The target is a PqqD family protein from Brevundimonas.

Target sequence: MATWKRRENWVGTEVEDHLVMLDLESGRYISLNDTAAEAWRLLESPVEETALVEAMTKLFAVDPAHCKQSIIQLLDRMVGLQLVEQVA

Starting nanobody, numbered sequentially along the chain: QVQLQESGGGLVQAGGSLRLSCAASGSTSSIDGTGWYRQAPGKQRELLASISRRGITKYADSVKDRFTISRDNAKNTVYLQINSLKPEDTAVYYCNSISEESEDITFIYWGQGTQVTVSS

Co-folded model of the target and the binder:
Amino acid sequence: MATWKRRENWVGTEVEDHLVMLDLESGRYISLNDTAAEAWRLLESPVEETALVEAMTKLFAVDPAHCKQSIIQLLDRMVGLQLVEQVA
Amino acid sequence: QVQLQESGGGLVQAGGSLRLSCAASGSTSSIDGTGWYRQAPGKQRELLASISRRGITKYADSVKDRFTISRDNAKNTVYLQINSLKPEDTAVYYCNSISEESEDITFIYWGQGTQVTVSS
């Protein structure tokens, strides 16, 4: 079971209803919506994928099976953007 | 992978006009929208106008009668025509572009700004 953590090169700040992230290495900005911002907050410490999905499911009160697929797709995007990495 | 460069600023007398340009390079086909902003010293950066990929424009109430945003797709450039300039329009003008990676994540690209100074 995968465990995920933040990569250290990103910093974020709340702006209204979004989380704006800055990559300190490239200077690139991104904006995370409510769903992605919550996933980022839960990743303040390393978290197992199952625990992340369970926490997100409770917070957004959605169908667990659909939520799992959505979270896995979100994690895939976050890996591709070097926001997160797998620990082991 | 989008770089933005503003131009067209300068010193102008009150009542004058300028056309600001926001030239995009790089992965420009990925741009979903472009906005013009300004920031006067000691103030927050404020949105003035935006134009979407489909050409939908929006304006701040404070400038909607004097400013016009437009796009030339062949040049990958978004313009802001600023007319009837007043000393309070003095600011650094910035453009930004957004590119949606997904519904959850949006790239934001900023230019370095162009100074507009309006003298009385």
């Amino acid at each position: 079971m995968a465990t995920w953590k933040r990569r250290e090169n990103w910093v974020g700040t709340e702006v209204e209803d979004h989380l704006v992230m800055l990559d300190l290495e490239s200077g690139r900005y991104i904006s995370l919506n409510d769903t992605a911002a919550e996933a980022w907050r839960l990743l303040e410490s390393p978290v197992e994928e199952t625990a992340l999905v369970e926490a997100m499911t409770k917070l957004f009160a959605v169908d667990p099976a659909h939520c799992k697929q959505s979270i896995i797709q979100l994690l895939d995007r976050m890996v591709g953007l070097q926001l997160v990495e797998q620990v082991a | 992978q989008v770089q933005l460069q503003e131009s067209g600023g300068g010193l102008v007398q009150a009542g004058g006009s300028l056309r600001l340009s926001c030239a995009a390079s790089g992965s420009t086909s990925s741009i979903d929208g472009t906005g013009w902003y300004r920031q006067a010293p000691g103030k927050q950066r404020e949105l003035l106008a935006s134009i979407s990929r489909r050409g939908i424009t929006k304006y701040a109430d404070s400038v909607k009668d004097r400013f016009t945003i437009s796009r030339d797709n062949a040049k990958n450039t978004v313009y802001l025509q600023i007319n009837s300039l007043k000393p309070e329009d003095t600011a650094v003008y910035y453009c930004n572009s957004i590119s949606e990676e997904s519904e959850d994540i949006t790239f934001i690209y900023w230019g370095q700004g162009t100074q507009v100074t309006v003298s009385s």

All structures and binding effects described here are computed predictions, not experimental measurements.

## Mutant 1: positions 105, 107 and 108

The nanobody's Ile105, Phe107 and Ile108, in CDR3, all become Tyr. Ile105 rests against target Ile30, Leu32, Leu74 and Leu81, and Phe107 against target Arg28, Ile30 and Leu81. Ile108 covers target Tyr29, Ile30 and Ser31 and hydrogen-bonds to Tyr29, backbone to backbone.

Computed binding goes down sharply, so the starting design remains the template, the best design so far on which each mutant is built. No reliable pose emerges. Larger, hydroxyl-bearing rings probably fit this mostly hydrophobic surface poorly.

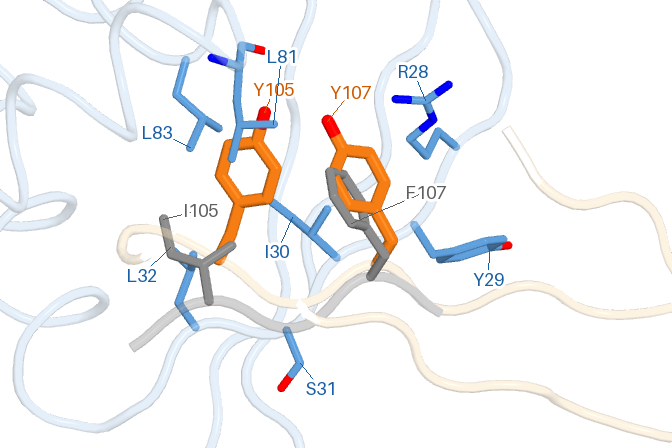
Ile105 to Tyr and Phe107 to Tyr are overlaid on the earlier pose, with old side chains gray, new ones orange and target residues, including Ile30, Leu32 and Leu81, blue. Each close-up shows one of several predicted models, with close polar atoms joined by dashes; a bond that most other predictions lack is treated as absent in the text.

## Mutant 2: positions 102, 107 and 109

The substitutions are Ser102 to Thr, Phe107 to Leu and Tyr109 to Ser. Ser102 touches and hydrogen-bonds to target Arg77, Phe107 lies against target Arg28, Ile30 and Leu81, and Tyr109 grazes Arg28.

The mutant is predicted to bind more weakly and cannot be placed with confidence. Leucine may fill the space between the target's strand and helix less fully than phenylalanine.

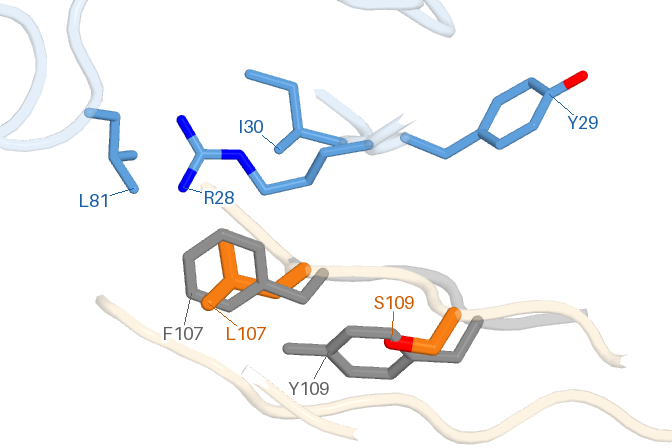
Phe107 to Leu and Tyr109 to Ser are shown with target Arg28, Tyr29, Ile30 and Leu81.

## Mutant 3: positions 98, 103 and 108

Here Ile98 to Gln accompanies Glu103 to Trp and Ile108 to Met. Ile98 has no persistent target contact, Glu103 makes a backbone hydrogen bond to target Asn33, and Ile108 sits on the target strand at Tyr29 to Ser31.

The combination is predicted to be deleterious. Its pose is uncertain, but flexible methionine may support strand pairing less well than β-branched isoleucine.

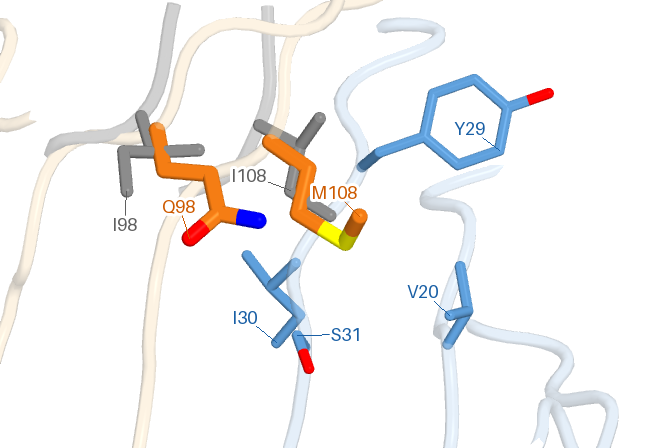
Ile108 to Met and Ile98 to Gln appear with target Val20, Tyr29, Ile30 and Ser31.

## Mutant 4: position 52

Ser52 to Thr adds a methyl group to a CDR2 residue that makes no lasting contact with the target.

The substitution is predicted to be neutral and is not kept. Threonine does not engage the target either, which probably explains the indifference.

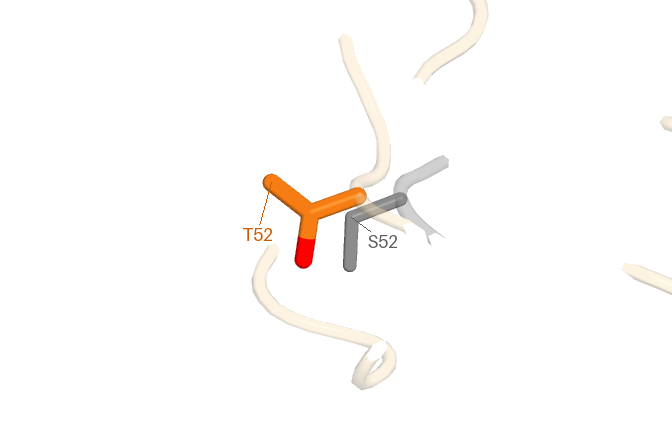
Ser52 to Thr is shown with no target residue close enough to draw.

## Mutant 5: positions 102, 104 and 108

This mutant combines Ser102 to Arg, Asp104 to Gly and Ile108 to Thr. Ser102 contacts target Arg77, and Ile108 the target strand. Asp104 touches target Asn33 and Leu74, with hydrogen bonding to Asn33 that includes backbone pairing.

By the model, it is less likely to bind, and no dependable pose results. Arginine may repel target Arg77, while glycine could loosen the loop and threonine offers less hydrophobic surface.

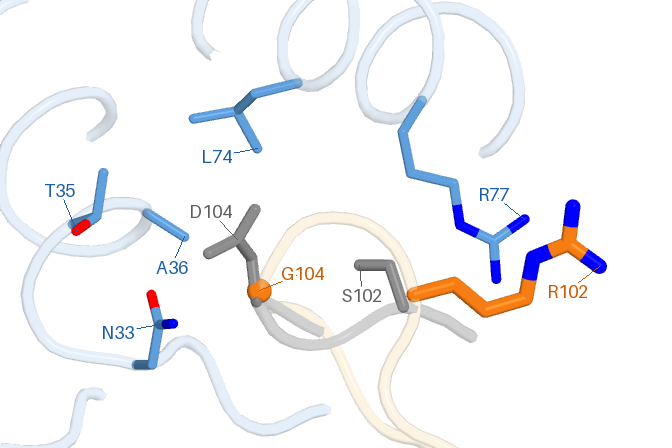
Asp104 to Gly and Ser102 to Arg are drawn with target Asn33, Leu74 and Arg77.

## Mutant 6: positions 104, 106 and 109

The changes are Asp104 to Arg, Thr106 to Val and Tyr109 to Gly. Asp104 and Thr106 pair their backbones with target Asn33 and Ser31, respectively, while Tyr109 only brushes target Arg28.

Predicted binding is much weaker, with no trustworthy placement. A positive charge near target Arg77 is a plausible cause, though glycine might also destabilize the binder's strand.

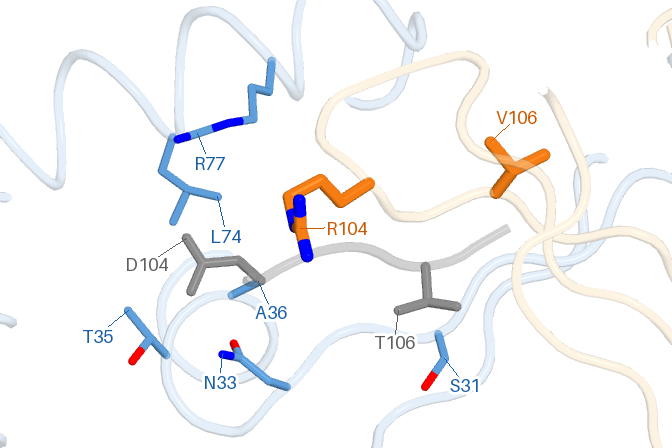
Asp104 to Arg and Thr106 to Val are overlaid on the earlier pose beside target Ser31, Asn33, Leu74 and Arg77.

## Mutant 7: positions 102, 107 and 108

Ser102 to Glu comes with Phe107 to Leu and Ile108 to Tyr. Ser102 hydrogen-bonds to target Arg77, Phe107 reaches from target Arg28 and Ile30 to Leu81, and Ile108 covers target Tyr29 to Ser31.

The set is predicted to be strongly deleterious, and its contacts are unresolved. Leu107 also occurs in the milder loss of mutant 2, so the bulky Tyr108 is a suspect, although Glu102 could contribute.

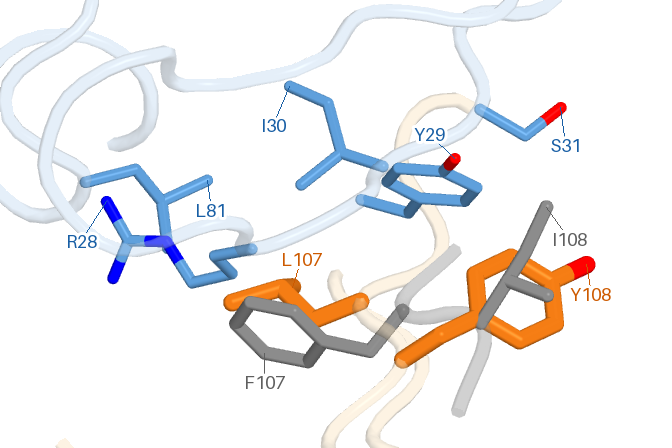
Ile108 to Tyr and Phe107 to Leu are shown with target Arg28 to Ser31 and Leu81.

## Mutant 8: position 103

Glu103 to Pro replaces a residue whose contact is a backbone hydrogen bond to target Asn33.

Computed binding is essentially unchanged, and the template stays. Proline preserves the hydrogen bond, suggesting that the glutamate side chain contributes little.

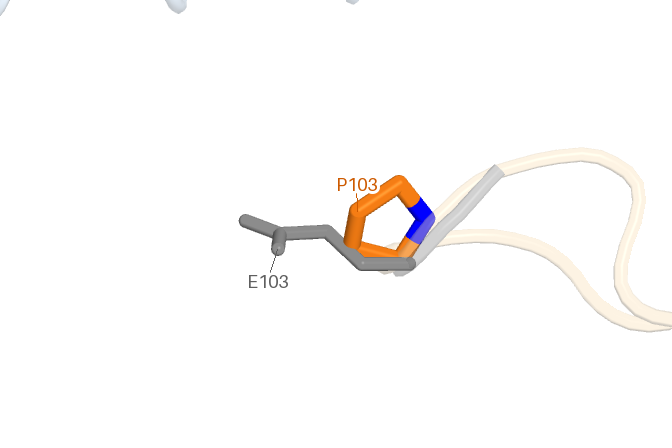
Glu103 to Pro appears with no target residue near enough to include.

## Mutant 9: position 101

Glu101 to Tyr alters a CDR3 residue that scarcely reaches target Arg77.

The mutant is predicted to bind more tightly and becomes the template. Tyr101 lies against Arg77 and Leu81 on the target helix. Its ring probably covers the leucine and the arginine's aliphatic stem better than a carboxylate can. As the only substitution, it can take the credit.

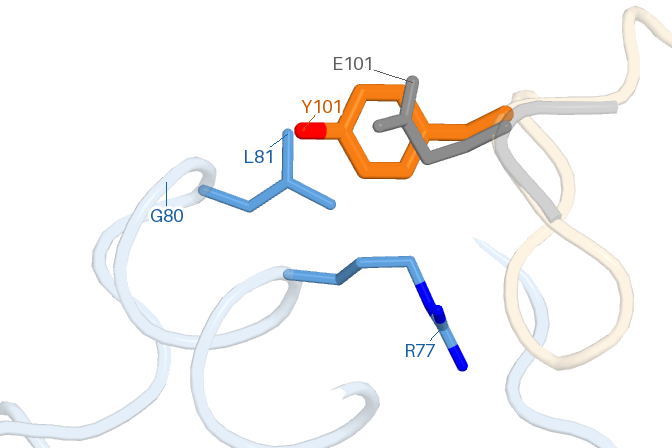
Glu101 to Tyr is shown with target Arg77, Gly80 and Leu81.

## Mutant 10: positions 101, 104 and 108

The substitutions are Tyr101 to Ser, Asp104 to Tyr and Ile108 to Val. Tyr101 covers target Arg77 and Leu81, and Ile108 the target strand. In this template, Asp104 forms a salt bridge with target Arg77 while pairing with Asn33 and touching Leu74.

Computed binding falls steeply, leaving no credible pose. Removing both the ring at 101 and the charge at 104 likely costs the binder much of its hold on the helix.

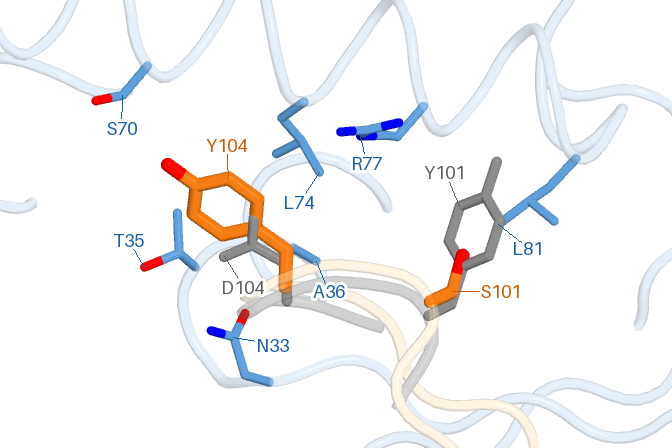
Asp104 to Tyr and Tyr101 to Ser appear with target Asn33, Leu74, Arg77 and Leu81.

## Mutant 11: positions 102, 104 and 108

Here Ser102 to Asn joins Asp104 to Glu and Ile108 to Leu. Ser102 hydrogen-bonds to target Arg77, Asp104 forms the salt bridge to it, and Ile108 rests on target Tyr29 to Ser31.

The mutant is predicted to bind more weakly. Asn102 touches Arg77 without the hydrogen bond. Glu104 keeps the salt bridge and backbone pairing and reaches target Ala36, while Leu108 keeps the strand contacts and adds target Val20. The lost hydrogen bond or leucine's lower strand propensity may outweigh these additions, but the contacts do not settle it.

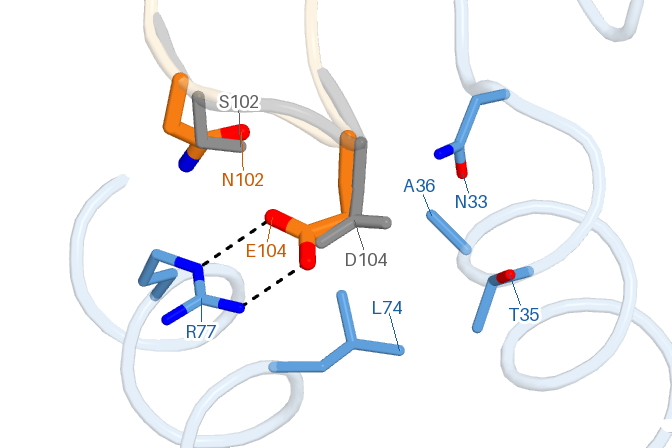
Asp104 to Glu and Ser102 to Asn are drawn with target Asn33, Ala36, Leu74 and Arg77.

## Mutant 12: positions 33, 103 and 104

This mutant carries Gly33 to Ser, Glu103 to Pro and Asp104 to Glu. The binder's Gly33, in CDR1, has no regular target contact. Glu103 and Asp104 make backbone hydrogen bonds to target Asn33, and Asp104 also meets target Leu74 and Arg77.

Computed binding goes up, and all three substitutions enter the template. Ser33 stays out of the interface and Pro103 keeps its hydrogen bond. Glu104 retains the pairing, Leu74 contact and salt bridge, and now also leans on Asn33. Elsewhere, Ser102 loses its hydrogen bond to target Arg77, and framework Trp110 its contact with target Tyr29.

The contacts do not clearly explain the gain. Pro103 alone is predicted to be neutral and Glu104 also occurs in mutant 11, so the combination may matter, perhaps by shaping the loop.

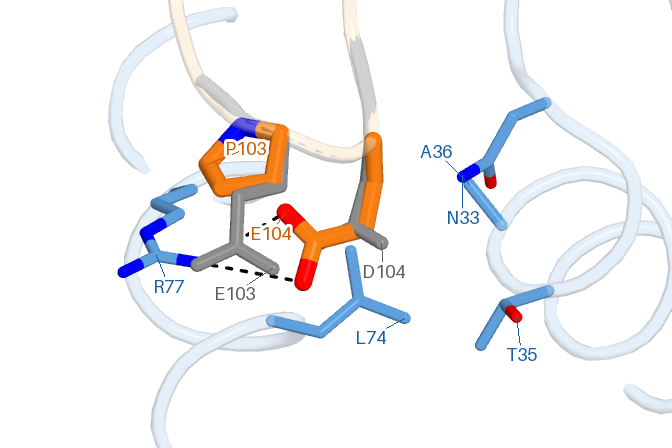
Asp104 to Glu and Glu103 to Pro are shown with target Asn33, Leu74 and Arg77.

## Mutant 13: positions 101, 102 and 108

The changes are Tyr101 to Gln, Ser102 to Gln and Ile108 to Trp. Tyr101 and Ser102 both touch target Arg77, Tyr101 also covers target Leu81, and Ile108 lies along the target strand.

By the model, this mutant is far less likely to bind, and its position is poorly defined. Tryptophan may be too large for the strand site, while Gln101 gives up the aromatic surface.

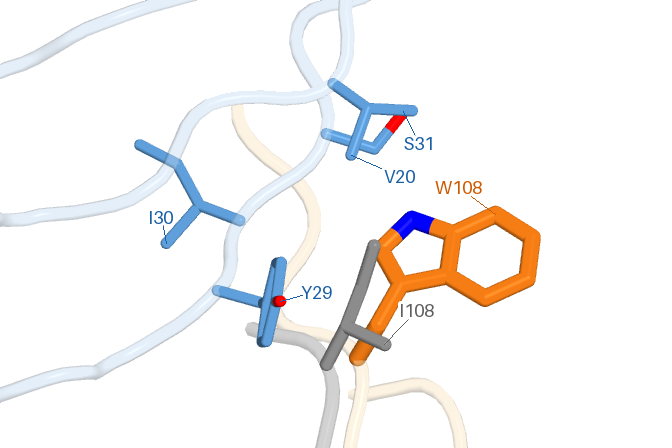
Ile108 to Trp appears with target Val20, Tyr29, Ile30 and Ser31.

## Mutant 14: positions 98, 99 and 100

Ile98 to Leu, Ser99 to Val and Glu100 to Pro change a stretch of CDR3 with no sustained target contact.

Together they are predicted to be beneficial, and the mutant becomes the template. None of the new residues engages the target, but the binder's Trp110 regains its contact with target Tyr29. The effect is presumably indirect: valine and proline restrict the backbone and may help hold CDR3 in its binding shape.

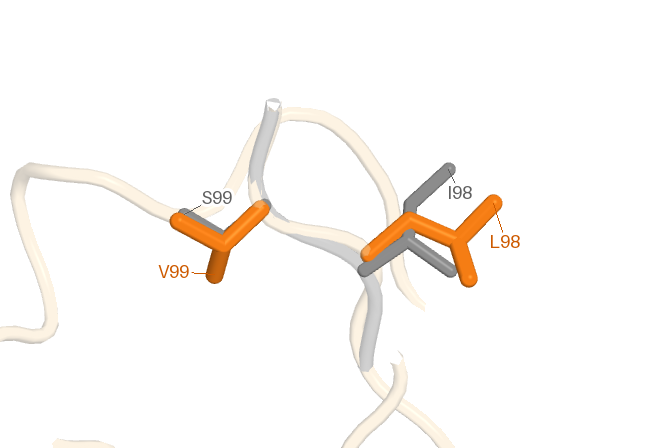
Ile98 to Leu and Ser99 to Val are shown with no target residue within drawing range.

## Mutant 15: positions 101, 102 and 108

Tyr101 to Trp is combined with Ser102 to Asp and Ile108 to Glu. Tyr101 contacts target Arg77 and Leu81, and Ser102 touches Arg77. Ile108 now reaches target Val20 as well as Tyr29, Ile30 and Ser31.

Computed binding drops greatly, and no convincing pose remains. Burying a carboxylate beside Val20 and Tyr29 would probably be costly, although the other substitutions may share the blame.

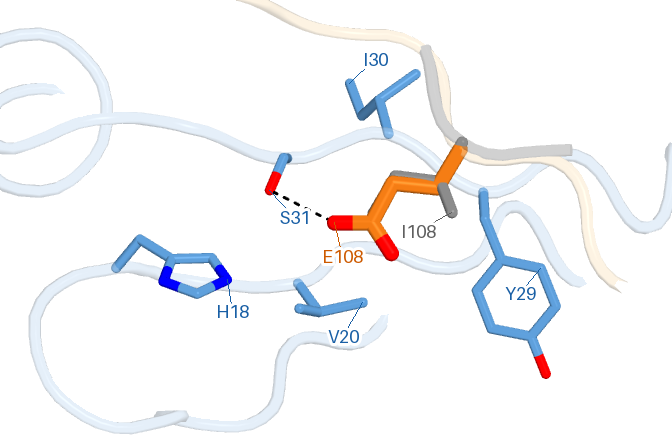
Ile108 to Glu is drawn with target His18, Val20 and Tyr29 to Ser31.

## Mutant 16: positions 101, 108 and 109

The substitutions are Tyr101 to Leu, Ile108 to Val and Tyr109 to Val. Tyr101 spans target Arg77 and Leu81, Ile108 covers target Val20 and Tyr29 to Ser31, and Tyr109 has no consistent contact.

The mutant is predicted to bind more weakly, so the template stands. Leu101 keeps Leu81 but loses Arg77, and Val108 keeps the strand pairing but loses Val20. Val109 remains unengaged, while the binder's Ile105 picks up target Leu74. The shorter side chains at 101 and 108 likely leave useful surface uncovered.

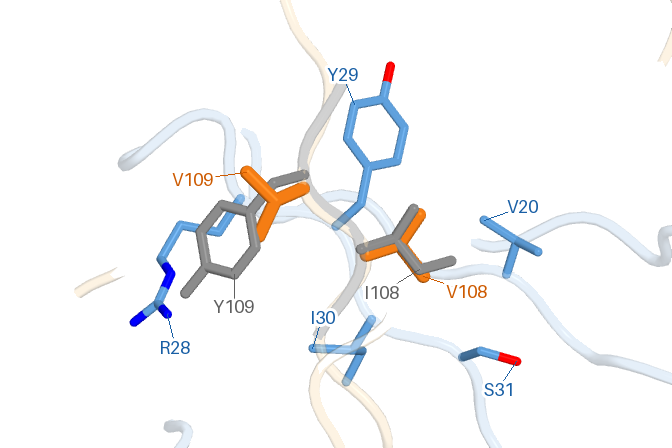
Ile108 to Val and Tyr109 to Val appear with target Val20 and Arg28 to Ser31.

## What the target wants

The best design is mutant 14, which carries Gly33 to Ser, Ile98 to Leu, Ser99 to Val, Glu100 to Pro, Glu101 to Tyr, Glu103 to Pro and Asp104 to Glu. It is predicted to bind far more tightly than the start, with moderate confidence in the modelled interface.

Final sequence: QVQLQESGGGLVQAGGSLRLSCAASGSTSSIDSTGWYRQAPGKQRELLASISRRGITKYADSVKDRFTISRDNAKNTVYLQINSLKPEDTAVYYCNSLVPYSPEITFIYWGQGTQVTVSS

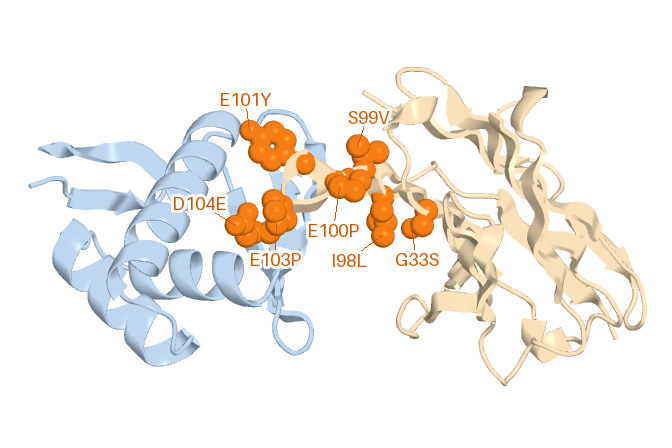
The whole final complex shows the target in pale blue and the binder in pale orange, with side chains that differ from the start as orange spheres.

The predictions favor a CDR3 that runs alongside the target's strand, pairing the backbones of binder residues 104, 106 and 108 with target Asn33, Ser31 and Tyr29. Hydrophobic Ile105 and Phe107 cover the patch around target Ile30 and Leu81, while Ile108 and Trp110 meet target Tyr29. At the helix, the predictions favor tyrosine at 101, against target Arg77 and Leu81, and an acidic residue at 104 to pair with Arg77. Proline is tolerated at 103, and Leu98, Val99 and Pro100 are favored as a group, possibly for loop shape.

The predictions disfavor mutants that remove the acid at 104 or replace Tyr101, Ser102, Phe107 or Ile108. Those with an aromatic or charged residue at 108 all show large computed losses. These warnings come from combined substitutions, so each position's share is uncertain, but the pattern favors preserving the hydrophobic strand and adjusting the loop that leads into it.